A nanobody against an Ecp2-like protein, mutation by mutation

A lone tyrosine marks this site on the target, an Ecp2 effector protein-like domain-containing protein from the Mycosphaerellaceae. The site also takes in an aspartate-rich helix and some polar loops, and the binder was a 123-residue nanobody. All structures and effects described here are a model's predictions, plausible but never checked by experiment.

Target sequence: MQFSTALTALAGLLAYSSIAAASPLAEPQNAGSGNSPSNRCNTRAVTGNQVVKGTAPTWNDCYTLADKFQNEEFFKKSIKVEGNYKKTYGTCGFSITAKAGNFQLGKDDVADLIRSTAGDLGAKSGAYQTGLVPCDTPGTAGGDRGRQTGWTIGNLSAPGPKQG

Starting nanobody: QVQLQESGGGLVQAGGSLRLSCTASGRALINFNVGWFRQAPGKEREFVATVRPSGRRTDYADSVKGRFTISRDNAKNTVYLQMNSLKPEDTAVYYCAATTALGATLPSEYDYWGQGTQVTVSS

Computed backbone of the complex, before any changes:
Amino acid sequence: MQFSTALTALAGLLAYSSIAAASPLAEPQNAGSGNSPSNRCNTRAVTGNQVVKGTAPTWNDCYTLADKFQNEEFFKKSIKVEGNYKKTYGTCGFSITAKAGNFQLGKDDVADLIRSTAGDLGAKSGAYQTGLVPCDTPGTAGGDRGRQTGWTIGNLSAPGPKQG
Amino acid sequence: QVQLQESGGGLVQAGGSLRLSCTASGRALINFNVGWFRQAPGKEREFVATVRPSGRRTDYADSVKGRFTISRDNAKNTVYLQMNSLKPEDTAVYYCAATTALGATLPSEYDYWGQGTQVTVSS
């Protein structure tokens, strides 16, 4: 049983900050801006990264979790988060909370954070990574980055300090 | 550690096209923000394009927007730079680079670098 939730990408259109349409030409075309409906956090402005050592998640579980976000298995494009948002697949989890108020969370923000973190965990033999990222205030046009959030990605069962 | 190898450079006439490839070994590129940089003789290395691990977000230098396209094929552990409408000022050594710092556009933010491939655009 196959399903595909991938959005149709415009291949070959040369645009600023866009998805490449090269080989394969099926690559999605992104606007590249921080304000797209699937990007509601400024992942360029991630701060406070801390890798905590311990029992690592499996790479396959983290990649699968990231794919589930990209394929919209949990929400389409973005979601308003009230309080904490958490999803886990196998040994790998994603947890995020605002330091104050509510915020918007984009599916591609999450996928990028998970994949980047998996790289950091591998490089540093980590169980999880925690950090901060500013995200949009609900009800704004986007890009306001008014809500600092804390997140944790990896083996969420491992002991230690977490931001999300 | 990851080892990066560029390929696809060469000599091309103005208005032509080239596709550069950056293939990794050692570790999978799926975890990395990948960037292309270029350096012309006597100039500093400058940012060209970057793609995030998801493949869903890219950024370009103003000088190449509308002409260049970055993409990735994670199954082949390869990132591409499609260069169209080439101009003599695009002549440079092109480098791919990788980092977990999302959206990085500065050379100092990149941890791993390829050896470079020469692109020469004749008038």

Numbering runs sequentially along each chain and follows no antibody scheme. At the start, the binder's I30 and N31 in CDR1 met that tyrosine, target Y63. CDR2 gathered around target D112, and CDR3 lay along the helix from there to target D120 while also reaching target loop residues T43 and R44. Each round mutated the parent sequence, meaning the best design up to that point.

1. With T105->M in this binder, predicted binding to the target went up. This CDR3 position only grazed target R44, whether it held threonine or the longer, less polar methionine, so its own contacts did not explain the gain. The binder shifted its pose, however, and the backbone of its T58 gained a hydrogen bond to target N30, suggesting an indirect benefit. M105 entered the parent sequence.

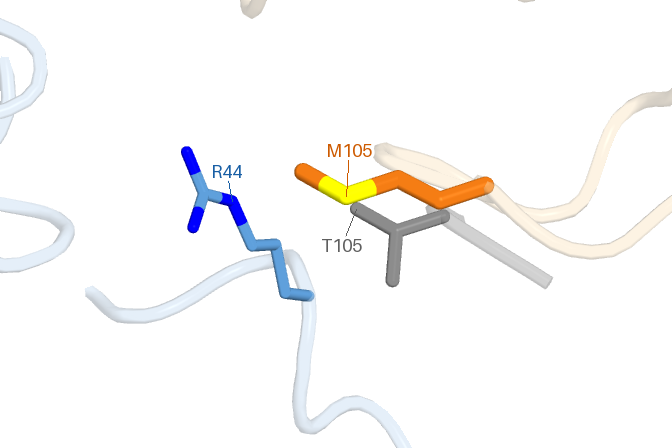
T105->M beside target R44, with the old side chain in gray, the new one in orange and the target in blue. These views use one predicted model apiece and draw its polar contacts as dashes; the discussion ignores those that don't recur across predictions.

2. I30->R probably left the binder holding the target far less tightly, according to the prediction. In CDR1, isoleucine had rested against target Y63 and R115, whereas the arginine variant could not be placed reliably on the target. A likely reason is that a compact hydrophobic contact gave way to a long, positive side chain beside another arginine. The parent sequence kept I30.

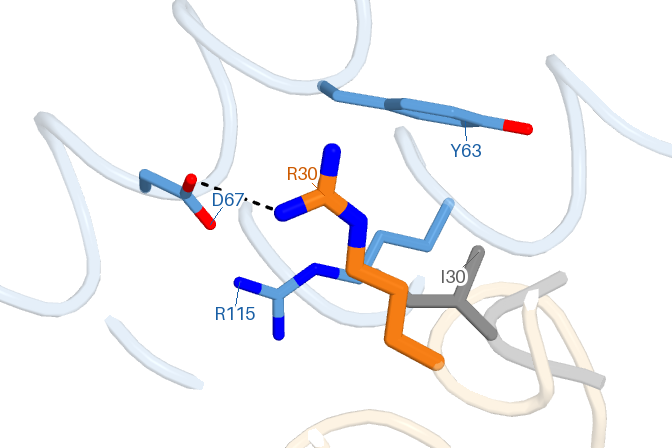
I30->R with target Y63, D67 and R115.

3. Once the binder acquired I30->E, the complex was predicted to be much less stable. Glutamate might in principle have paired with target R115, but no convincing binding arrangement emerged. Since both charges failed, the ring of target Y63 and the hydrocarbon stem of target R115 seemed to prefer a nonpolar neighbour. The mutation was dropped.

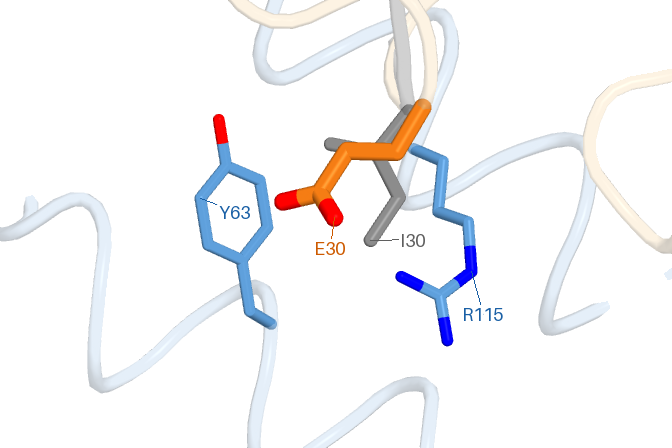
I30->E laid onto the parent's pose, with target Y63 and R115.

4. The model estimated that N31->D greatly diminished binding. This CDR1 asparagine had hydrogen-bonded to target Y63 and sat against both that ring and target G119. Aspartate has almost the same shape, yet it left the binder's position uncertain. Its side chain cannot donate a hydrogen bond, and its charge is costly to shield from water, either of which could account for the loss. N31 stayed.

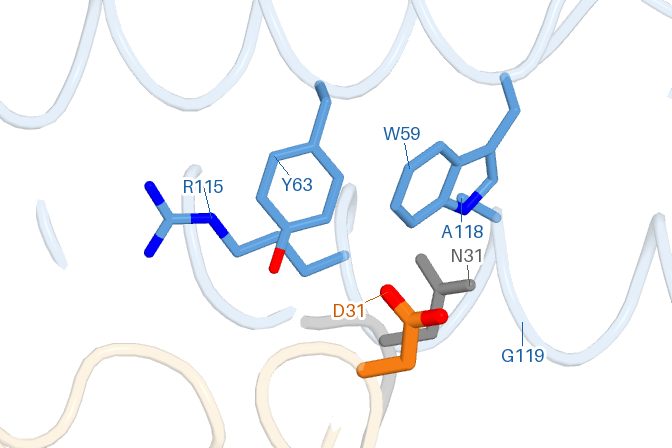
N31->D among target W59, Y63, R115, A118 and G119.

5. When S54->T was made, computed binding went up. In CDR2, serine had hydrogen-bonded to target D112 through both backbone and side chain. Threonine preserved those bonds, added a backbone hydrogen bond to target Q70, and nestled against target Q70, A111 and D112. Its extra methyl group plausibly filled spare room without sacrificing the hydroxyl. Although the bond from binder T58 to target N30 disappeared, T54 joined M105 in the parent sequence.

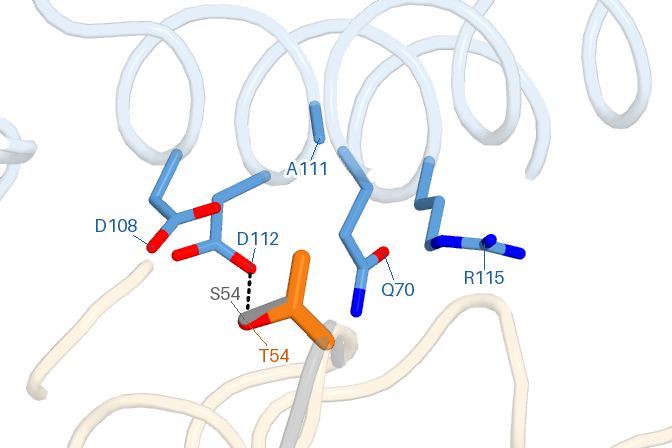
S54->T with the old binder laid onto the new pose, showing target Q70, D108, A111, D112 and R115.

6. I30->R, tried on the updated parent sequence, probably left the binder much more weakly bound, as modelled. Isoleucine had still been leaning on target Y63 and R115, and arginine again produced no trustworthy complex. The improved CDR2 contact evidently could not offset this change in CDR1, and I30 was retained.

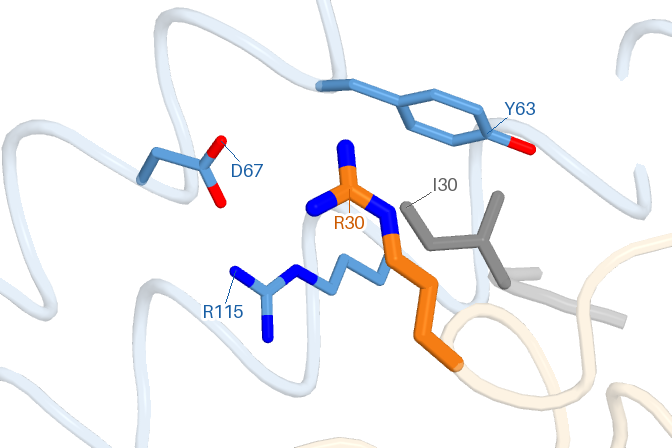
I30->R in the updated parent sequence, near target Y63, D67 and R115.

7. With the binder carrying L102->Y, the complex was expected to be far less stable. This CDR3 leucine had fitted between target T43 in the loop and target D112, L113 and S116 on the helix. The tyrosine variant had no dependable pose, perhaps because a large, rigid ring could not occupy a space that suited leucine. The parent sequence was unchanged.

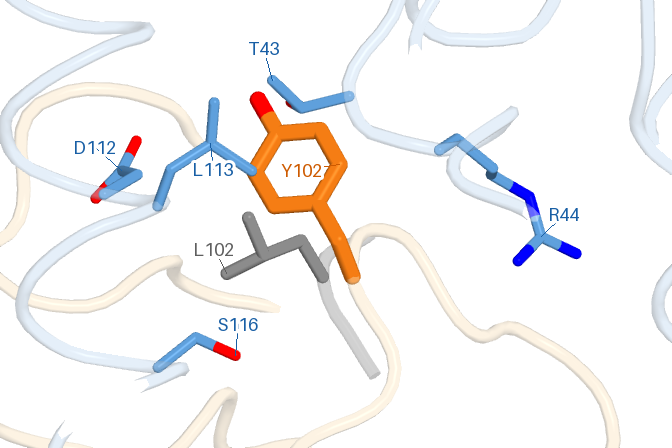
L102->Y laid onto the parent's pose, with target T43, R44, D112, L113 and S116.

8. By the model's estimate, R57->P sharply reduced binding. The CDR2 arginine had lain against target S33, and with proline the binder could not be positioned with any certainty. That modest contact hardly explained so large a loss. Proline also restricts the backbone and removes its NH, so it may have distorted the loop that presented binder T54. R57 was kept.

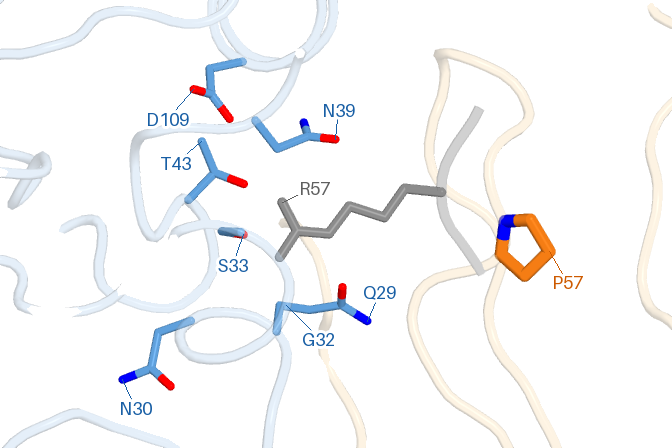
R57->P laid onto the parent's pose, with target residues including N30, G32, S33, N39 and T43.

9. Making L102->I sent predicted binding steeply down. Leucine's contacts with target T43, D112, L113 and S116 gave way to an unresolved interface, even though isoleucine has the same size and similar hydrophobicity. It branches closer to the backbone, however. Taken with the tyrosine result, this suggested that the spot was selective for shape, and leucine remained.

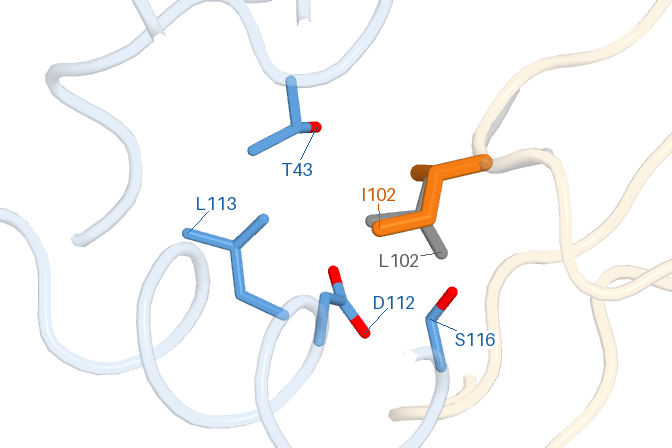
L102->I with target T43, D112, L113 and S116.

10. In all likelihood, T100->P left the modelled binder gripping the target far less tightly. This CDR3 threonine had hydrogen-bonded to target S116 through its backbone and to target D120 through its hydroxyl, while touching target G119 and D120. No credible pose was found with proline, which lacks both the hydroxyl and the backbone NH and presumably could not maintain that network. The mutation was discarded.

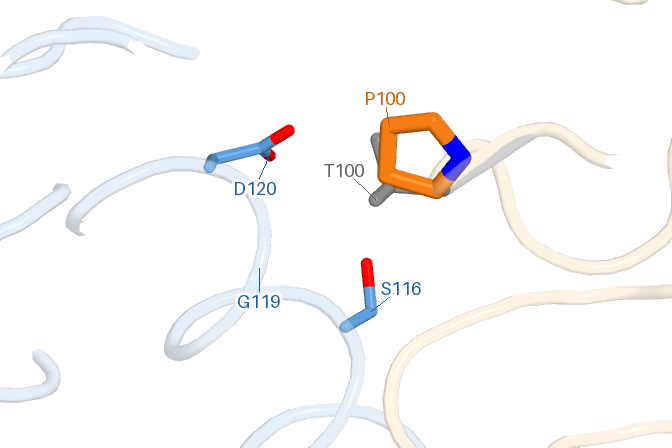
T100->P laid onto the parent's pose, with target S116, G119 and D120.

11. After the binder acquired M105->P, the computed complex was much less stable. In this parent sequence the methionine rested against target R44, while the proline variant had no well-defined place on the target. Both threonine and methionine had been compatible with the complex, so the likelier trouble was proline's constraint on the CDR3 backbone. M105 stayed.

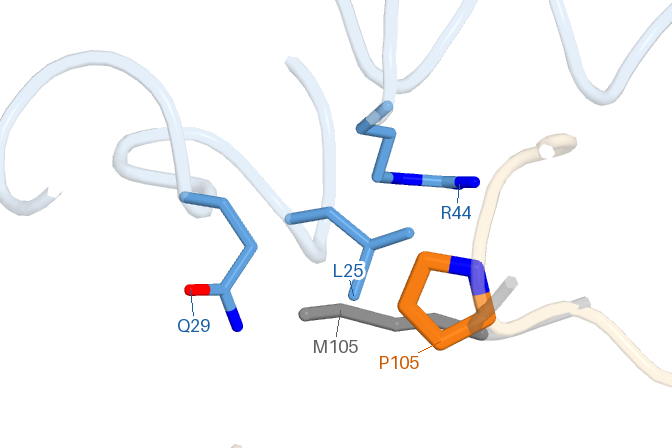
M105->P laid onto the parent's pose, with target L25, Q29 and R44.

12. The model indicated that T100->D severely weakened binding. Threonine's contacts with target S116, G119 and D120 were not replaced by any reliable arrangement. Aspartate would have brought a negative charge up to target D120, where the hydroxyl had been able to donate a hydrogen bond. Like proline, it lacked that donor, which may explain why both failed. The parent sequence kept T100.

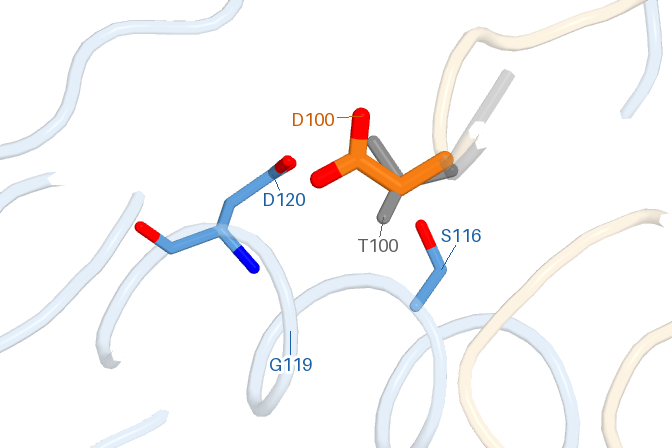
T100->D laid onto the parent's pose, with target S116, G119 and D120.

13. With L102->K in place, expected binding fell a long way. The model could no longer settle on a complex, where leucine had sat among target T43, D112, L113 and S116. The nearby acidic D112 was apparently not enough to make a charged, unbranched chain welcome. As with tyrosine and isoleucine, losing leucine's particular nonpolar shape was the likely cause, and L102 was retained.

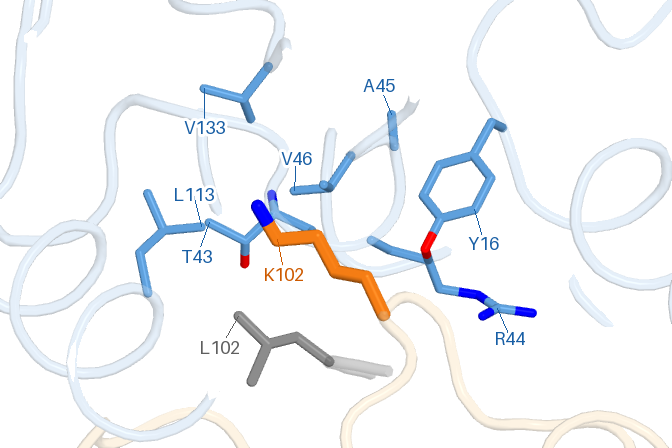
L102->K laid onto the parent's pose, with target residues including T43, R44, A45, V46 and L113.

14. R52->Q probably left the binder holding the target more tightly, going by the prediction. In CDR2, arginine had hydrogen-bonded to target T43 and touched target D112. Glutamine bonded to both the side chain and the backbone of T43 and lay against target R44. The pose shifted, giving binder N33 and T50 hydrogen bonds to target R44, and binder N31 a bond to the backbone of target R115. In exchange, binder R27 lost its bond to the backbone of target G119, binder G103 lost its backbone bond to target R44, and binder T100 no longer pressed against target D120. Replacing a positive charge with a neutral amide may have let the target's arginine settle closer. Q52 entered the parent sequence.

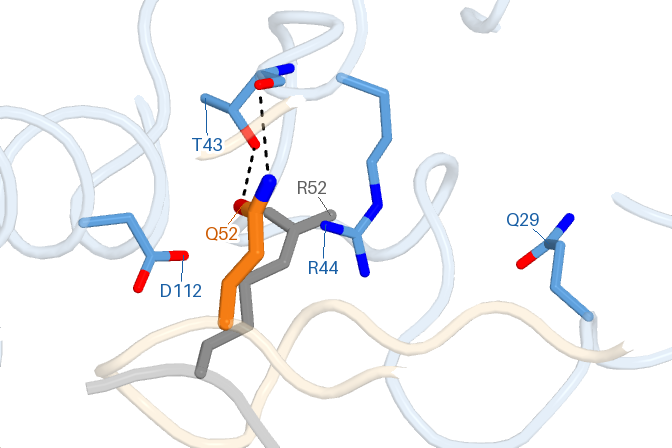
R52->Q with target Q29, T43, R44 and D112.

15. Given T54->L, the complex was predicted to be far less stable. Threonine had fitted against target Q70, A111 and D112 and hydrogen-bonded to D112, whereas leucine yielded no persuasive pose. Serine and threonine are both small and carry a hydroxyl, so leucine probably lost the side-chain bond and crowded the helix as well. T54 stayed.

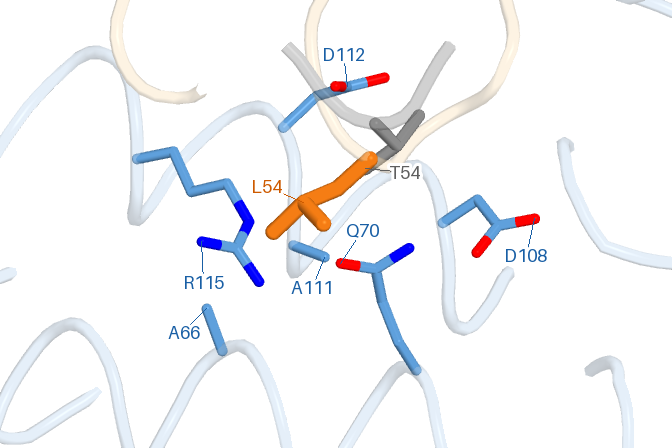
T54->L laid onto the parent's pose, with target A66, Q70, D108, A111, D112 and R115.

The best design overall came from round 14 and combined R52->Q, S54->T and T105->M. Its predicted binding was far better than that of the starting nanobody, and its interface was modelled with confidence.

Final nanobody: QVQLQESGGGLVQAGGSLRLSCTASGRALINFNVGWFRQAPGKEREFVATVQPTGRRTDYADSVKGRFTISRDNAKNTVYLQMNSLKPEDTAVYYCAATTALGAMLPSEYDYWGQGTQVTVSS

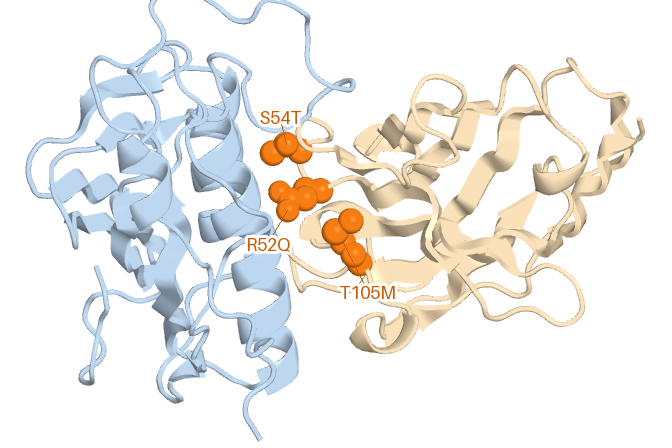
The final complex, with the target in pale blue, the binder in pale orange and the side chains that differ from the start as orange spheres.

Along the target's helices, the predictions favored closely fitting, uncharged side chains. In CDR1, that meant nonpolar I30 against target Y63 and R115, with the neutral amide of N31 bonding to Y63. The target's aspartates were best met by small hydroxyl residues, binder T54 at D112 and binder T100 at D120, with threonine preferred over serine at position 54. Between the helix and target T43, binder position 102 favored leucine over every alternative tried, including its own isomer.

At the target's T43 and R44 loop, the predictions favored polar partners, with glutamine preferred over arginine at binder position 52. In the final model, target R44 had hydrogen bonds with binder N33 and T50 and a salt bridge with binder D59, while binder R56 paired with target D108, though none of those binder positions was mutated. Binder R57 hydrogen-bonded to target N42 despite lying near the like charges of target R44 and R145. Methionine was favored at binder position 105, for reasons the contacts left unclear.

The things to avoid, by these predictions, were charge at binder positions 30, 31, 100 and 102, a different shape at 102, a bulky side chain without a hydroxyl at 54, and proline at 57, 100 or 105.